Side-chain changes in a minibinder against a bacterial ACT domain-containing protein

The surface covered by the binder lay on a bacterial ACT domain-containing protein and comprised strands, a short helical stretch and the loops around them. Structures and effects on binding all came from a prediction model, so they were plausible estimates and not measurements.

Target sequence: MTRALRFSRVPGSFAISRLAAHAAVPEWALRGLFFSVTSTGEELSIVCAGAQVPAEIVHENGWACLKLHGPFPFSETGILASFVRPLSERAIPIFAVSTFDTDYVLVKEEWVEKAVQALREAGHEEAQGQNP

Starting binder, 75 residues: GKYEKEDDVEYEAEEREGDKLVAGSYRKKNGLAHARFPVFDLKTGEEIPGVYNATFTPDNADEQFRHVLKVLAKQ

A model of the two together, with the target as the first chain:
Amino acid sequence: MTRALRFSRVPGSFAISRLAAHAAVPEWALRGLFFSVTSTGEELSIVCAGAQVPAEIVHENGWACLKLHGPFPFSETGILASFVRPLSERAIPIFAVSTFDTDYVLVKEEWVEKAVQALREAGHEEAQGQNP
Amino acid sequence: GKYEKEDDVEYEAEEREGDKLVAGSYRKKNGLAHARFPVFDLKTGEEIPGVYNATFTPDNADEQFRHVLKVLAKQ
């Protein structure tokens, strides 16, 4: 049996943006209560609230964000895989963000109810009282 | 690096603007720097809820880390 994970929905609607490699992280990316920034030698990838992304930036709006409740030690394996497998089995597209403490999985808003149901059917538990 | 087992070494810095403190840290592991930026309201002493995450390549990690610290503190 896969370990039962707890998760919750992060309030808000998110965007995934792509900027040039080694670009300085822009101020708009860092506003609000949630961001994830990944700077590589090939791109600057940003997850933040969609309303703050300038129109000229290459981005995709309309993402809901699911938080896995951690923390998980770096040595623990299979956590993200077991969480996203039910989504993959139902062909739900995802965008995953790993942080120091845990993982977040973004799904398009039109799929979020199907995603939550799939996670519950796999034995995972949505947390009650998702307050900011 | 002179320490082969320094994957868990945590680099820390703070940036303060008025009553706002950003107490950031990053850890270099496997060619990447993984950073977090907890934010505190100094009037209350409480951490402001939020998830502030970044991952940088090692060649610009400290520069980007310090940039994010300063921007967050001024917001």

Each candidate was made from the best design so far, called the incumbent, and compared with it. All changes were to the binder. The first incumbent was the starting design, which the model could not place on the target with confidence.

(1) N53H/H67A weakened predicted affinity for the target. Binder position 53 lay in the sixth strand and position 67 in the helix. Neither design had a reliable binding mode, so contacts could not explain the difference, and the starting design remained the incumbent.

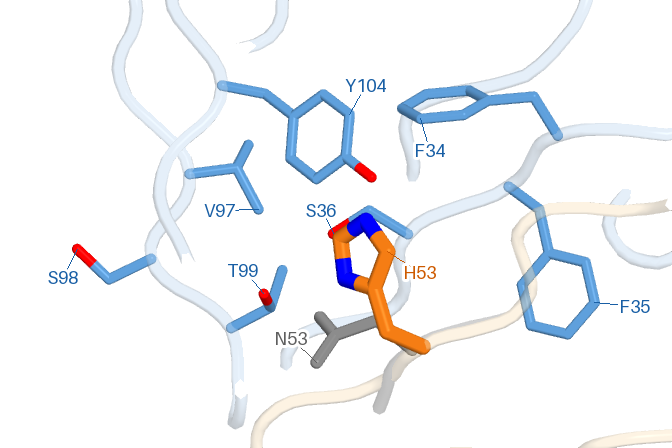
N53H near target F34, F35, S36 and T99, with the old side chain gray, the new one orange and target residues blue, as in all close-ups. Here and below, any dashes link polar atoms that lie close in one sampled model; a bond that most other predictions lack is treated as absent in the text.

(2) Y52R, checked in silico, looked like a large upgrade. A defined complex emerged, with R52 resting against target F35. Its strand paired backbone to backbone with target L33, F35 and V37, while the binder helix lay over target V25 and L30. Arginine's long, flexible side chain may have fitted along the F35 ring better than a rigid tyrosine. This candidate became the incumbent.

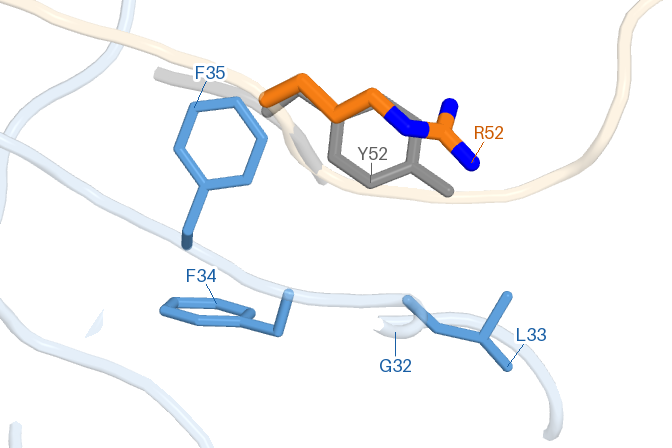
Y52R with target G32, L33, F34 and F35.

(3) Predicted affinity for the A54S variant fell sharply. Serine sat against target V37 as alanine had, but binder F37, in a loop, lost its contact with target F35. A hydroxyl was probably costly beside the nonpolar valine, where a methyl group needed no hydrogen-bonding partner. A54 was retained.

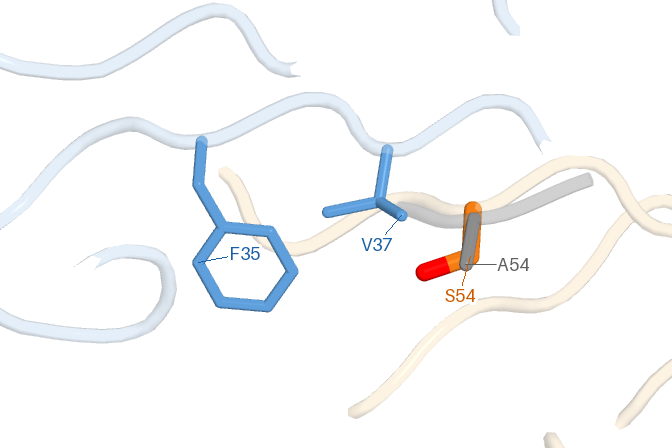
A54S with target F35 and V37.

(4) N53E left predicted affinity essentially as it was. Glutamate preserved both the backbone hydrogen bonds to target F35 and V37 and the packing against target T99. Main-chain pairing does not require a particular side chain, which may explain why the added length and charge were tolerated. The incumbent stood.

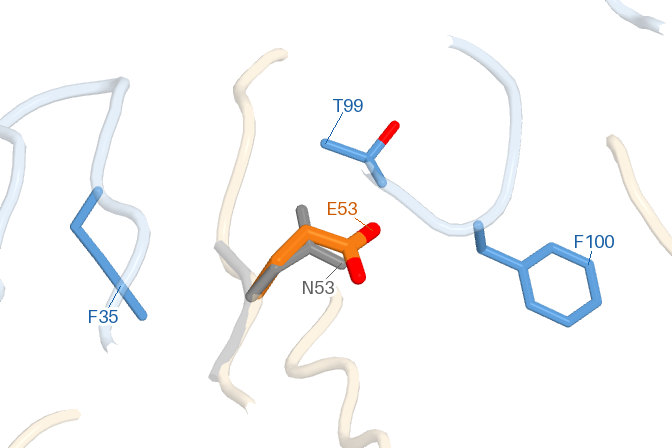
N53E with target F35, T99 and F100.

(5) F56Y looked like a downgrade in silico. At the end of the pairing strand, F56 had grazed target V25 and S39, whereas tyrosine grazed only S39. The added hydroxyl found no hydrogen bond on the target and may have crowded the site, although such faint contacts explained little. F56 stayed.

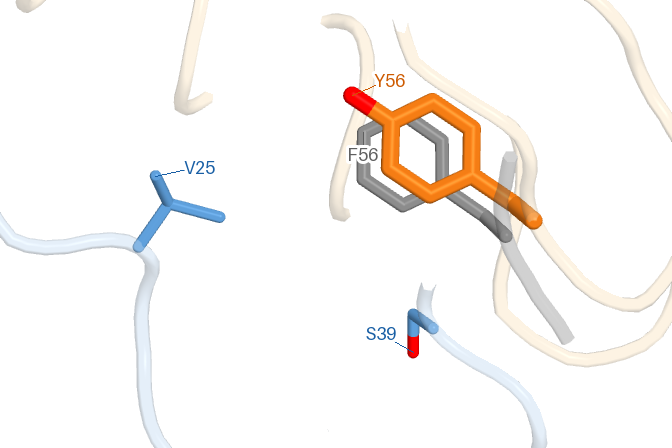
F56Y with target V25 and S39.

(6) Predicted affinity for R52G/L72F dropped steeply. Glycine left only a trace of the contact between position 52 and target F35. In the helix, F72 lay against target L30 and F35 just as leucine had, and binder Q64 gained a hydrogen bond to target S39. Loss of the arginine was the likelier cause, especially since glycine also tends to destabilize strands, but the larger ring at 72 could have contributed. Both changes were discarded.

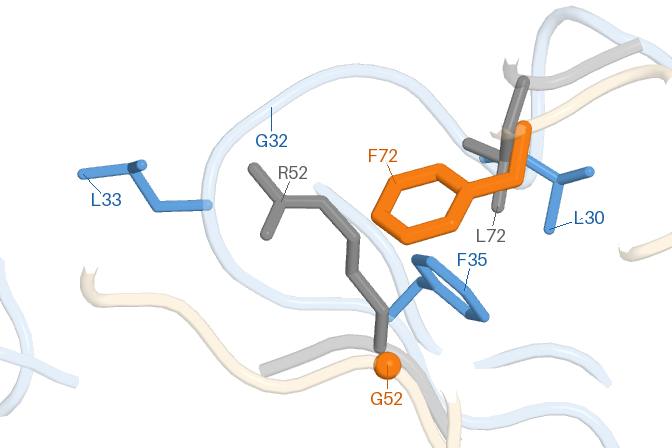
L72F and R52G with target L30, G32, L33 and F35.

(7) V51Q/Q64D reduced predicted affinity. Binder V51 had nestled against target F34, Y104 and P132. Glutamine kept the strand pairing and the F34 contact, but exchanged packing on Y104 for a hydrogen bond and lost P132. In the helix, the shorter D64 gave up light contacts with target A23, A24 and V25. Binder F37 also left target F35, while binder Q75 gained a hydrogen bond to the target L30 backbone. New polar bonds apparently did not repay the lost packing, though neither change was isolated. The incumbent was unchanged.

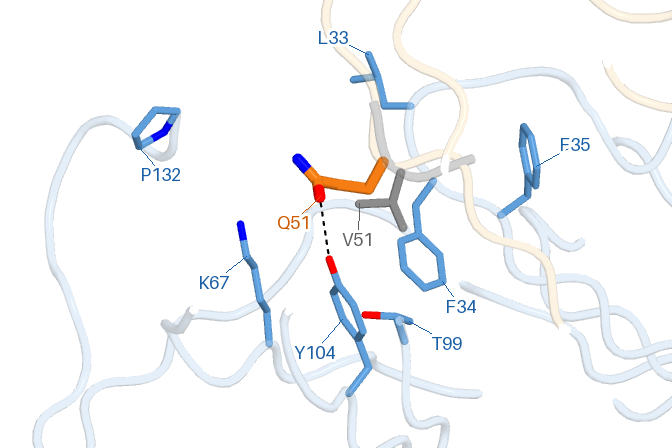
V51Q with target L33, F34, F35, Y104 and P132.

(8) Y3D/K5D looked like a wash in silico. Both positions lay in the binder's N-terminal loop and had no persistent contact with the target before or after. That probably explained why a considerable shift toward negative charge mattered so little. The changes were not carried forward.

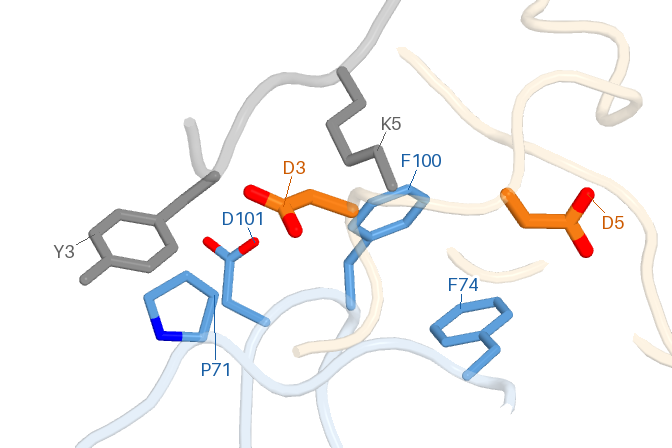
Y3D and K5D near target P71, F74, F100 and D101, with the old binder laid onto the new pose.

(9) Predicted affinity for the R52A variant went down greatly. Without the arginine against target F35, the model could no longer settle on a binding mode. This single change suggested that the benefit in candidate 2 came from arginine itself and not merely from removing tyrosine. R52 was retained.

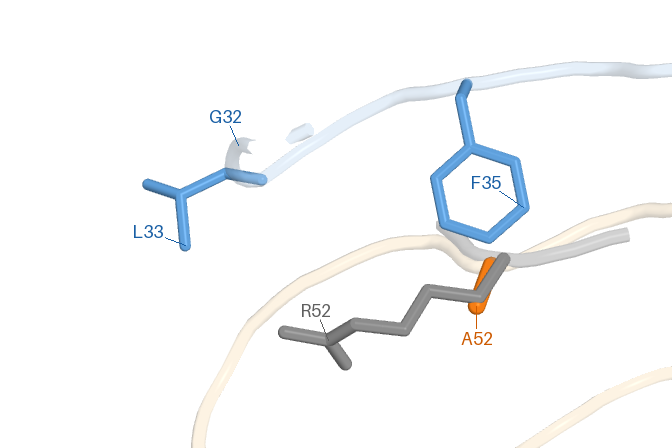
R52A with target G32, L33 and F35.

(10) L32R/V68I improved predicted affinity. Position 32, in the binder's third strand, made no lasting target contact as either residue. In the helix, I68 packed against target V25 and L30 as valine had, while binder Q75 lost its packing on L30. Isoleucine's extra carbon may have filled this nonpolar patch more fully, and it generally suits a helix better than valine, but an indirect effect of R32 could not be excluded. The new incumbent carried both changes along with Y52R.

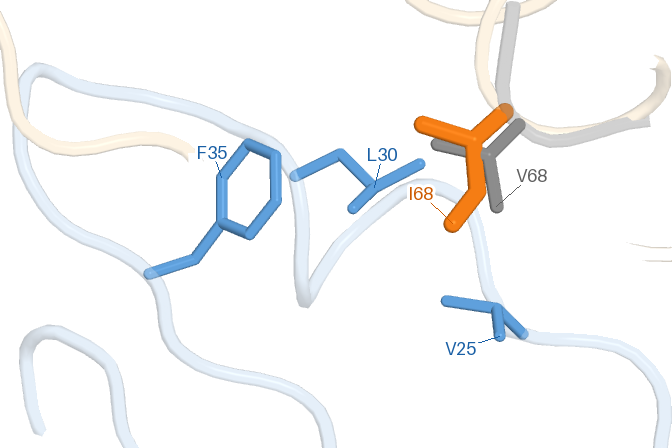
V68I with target V25, L30 and F35.

(11) N53H/H67R, checked in silico, looked like a step down. H53 kept the strand pairing and the contact with target T99. R67 still hydrogen-bonded to the backbone of target V25 but no longer packed against that residue as the histidine ring had. This pointed tentatively to position 67. However, candidate 1 had also combined N53H with the loss of H67, so the two effects remained inseparable. Neither change was adopted.

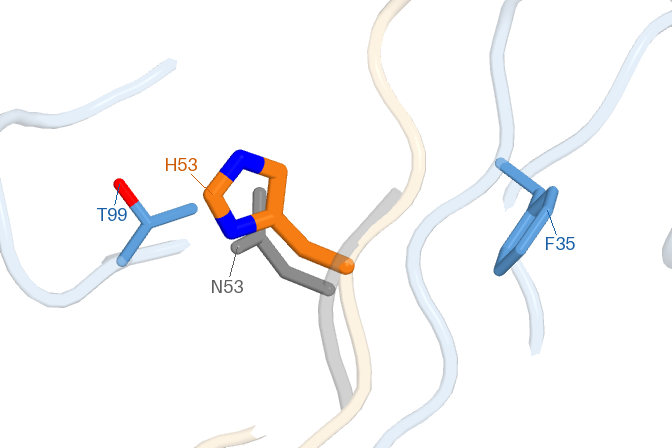
N53H with target F35 and T99.

(12) Predicted affinity for the R52E variant was much lower. The packing against target F35 gave way to a complex the model could not place reliably. Glutamate is shorter than arginine and opposite in charge, and an aromatic face generally favors a cation. Together with the tyrosine, glycine and alanine results, this suggested a need for reach, positive charge or both. R52 stayed.

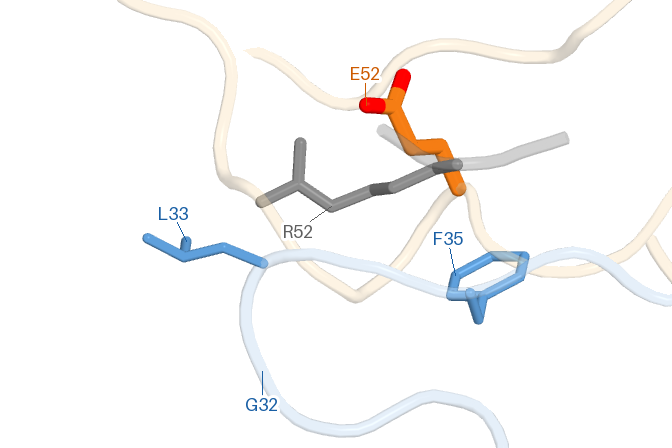
R52E with target G32, L33 and F35, the variant laid onto the earlier design's pose.

(13) R36Y/D59E strengthened predicted binding. In the binder's third strand, R36 had made no stable target contact, and tyrosine just reached target F100. Position 59, at the start of the helix, stayed clear of the target. Binder N53 traded its packing on target T99 for a hydrogen bond to target S36. The light aromatic contact, the new bond or glutamate's greater helix preference could each have helped, and neither change could be credited alone. Both entered the incumbent.

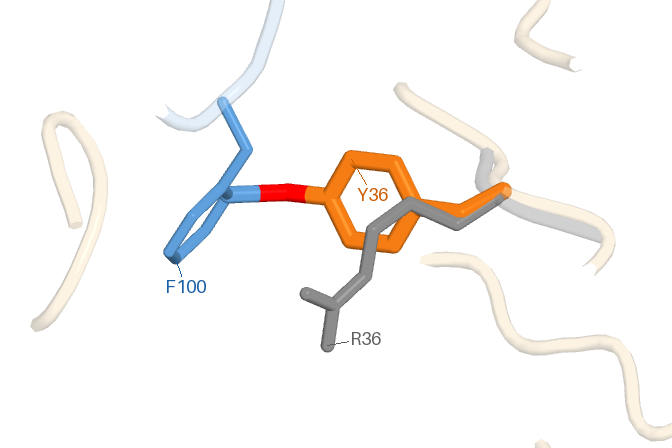
R36Y with target F100.

(14) K2L/G50K looked like a major downgrade in silico. Binder K2 had rested on target F74, and G50, in the loop leading into the pairing strand, had brushed target L33 and P132. The variant had no dependable binding mode. A side chain at 50 may have disturbed a turn suited to glycine, or the lysine at 2 may have been needed against the F74 ring. Both changes were rejected.

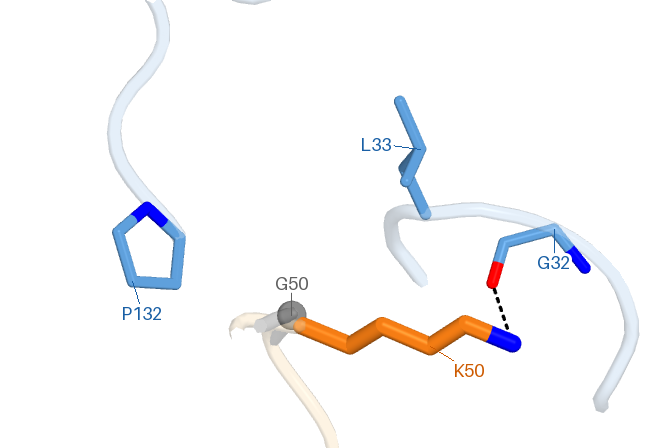
G50K with target G32, L33 and P132.

(15) Predicted affinity for the T57D variant stayed about the same. In the loop between the pairing strand and the helix, aspartate kept threonine's contact with target T40 and added a hydrogen bond to the target G41 backbone. At the rim of the interface, that bond may only have replaced one to water. T57 was kept.

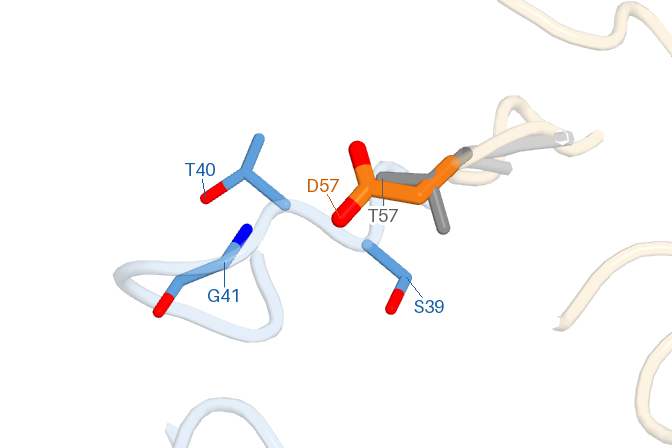
T57D with target S39, T40 and G41.

(16) V71R greatly weakened predicted affinity. In the helix, V71 had packed against target E27 and L30. Arginine kept the L30 contact and formed a salt bridge with E27, and binder Q75 gained a hydrogen bond to the target L30 backbone. However, Q75 came off target R31, and binder F37 came off target F35. The long, charged side chain probably disrupted a close fit by more than the salt bridge could offset. V71 remained.

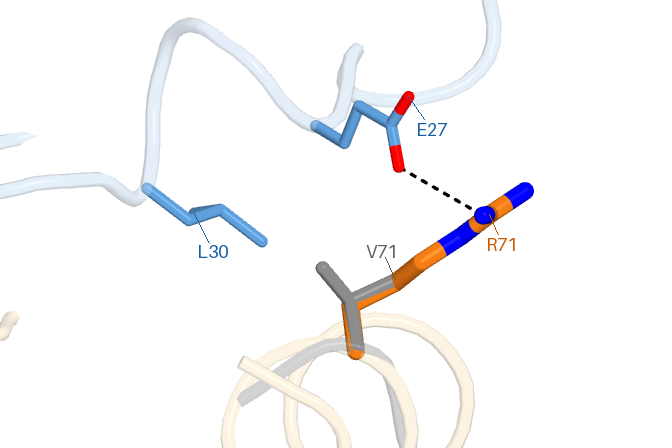
V71R with target E27 and L30.

(17) P49H/G50I, checked in silico, looked less favorable than the incumbent. Position 49 shifted its contact from target N131 to L33. I50 packed against target V10, L33, F34, Y104 and P132, and its backbone hydrogen-bonded to L33 and Y104. Binder V51 moved from target P132 to T99, and binder R52 added contacts with target G32 and L33. The richer interface did not explain the decline. Replacing both proline and glycine may have strained the binder loop, and the changes were dropped.

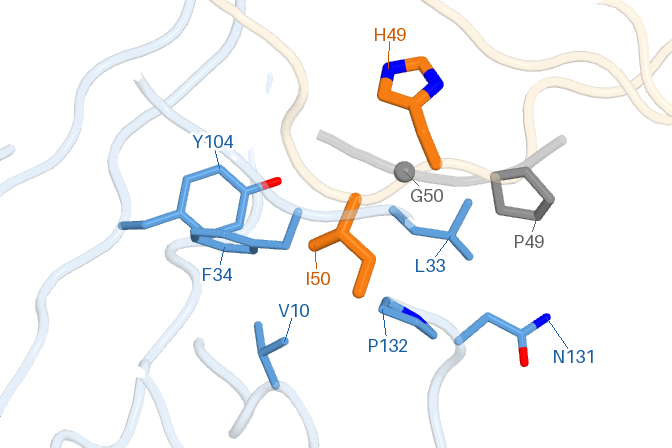
G50I and P49H with target V10, L33, F34, Y104, N131 and P132.

(18) Predicted affinity for K2R/A54T fell markedly. R2 did not hold lysine's contact with target F74, and T54 only skimmed target V37 and F35. Binder F37 and P49 lost target F35 and N131, respectively, and binder L72 lost target L30. Binder N53 regained target T99, and binder Q75 bonded to the target L30 backbone. Given the A54S result, a larger, hydroxyl-bearing residue at 54 was the likelier cause, although K2R may have contributed. The incumbent stood.

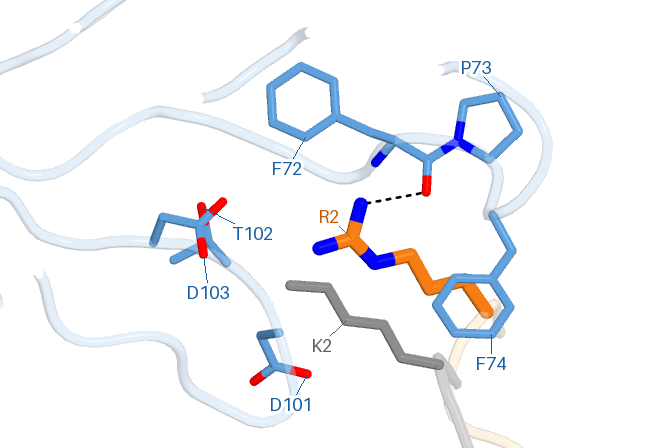
K2R near target F72, P73, F74 and D101, with the old binder laid onto the new pose.

The best design overall was candidate 13, which carried L32R/R36Y/Y52R/D59E/V68I. It was predicted to bind far better than the starting design, with a confidently modelled interface.

Final binder: GKYEKEDDVEYEAEEREGDKLVAGSYRKKNGRAHAYFPVFDLKTGEEIPGVRNATFTPENADEQFRHILKVLAKQ

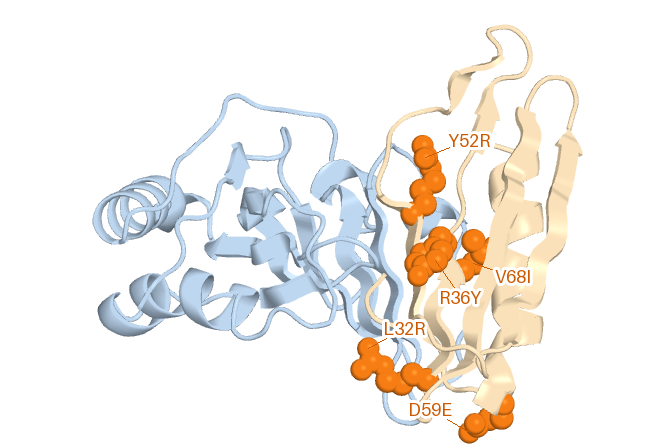
The final complex, with the target pale blue, the binder pale orange and side chains that differ from the start as orange spheres.

For this target, the predictions favored a binder strand whose positions 51, 53 and 55 paired through the backbone with target L33, F35, V37 and S39. The clearest side-chain preferences were arginine at 52 against target F35 and alanine at 54 against target V37. Nonpolar valine at 51 appeared to suit target F34, Y104 and P132, and phenylalanine was preferred to tyrosine at 56. Position 53 accepted asparagine or glutamate, and position 57 threonine or aspartate.

Along the binder helix, the predictions favored aliphatic I68, V71 and L72 over the patch formed by target V25, L30 and F35, with H67 against V25. Binder F37 on target F35 also seemed worth preserving, since every candidate that specifically lost this contact fared worse. Support for binder K2, P49, G50, V51, H67, I68 and L72 came only from paired changes and was less certain.

The predictions argued against short, acidic or aromatic replacements at 52, hydroxyl groups at 54, a long charged residue at 71, and new side chains at 50. Added hydrogen bonds and salt bridges did not improve predicted binding when they came at the expense of close nonpolar packing.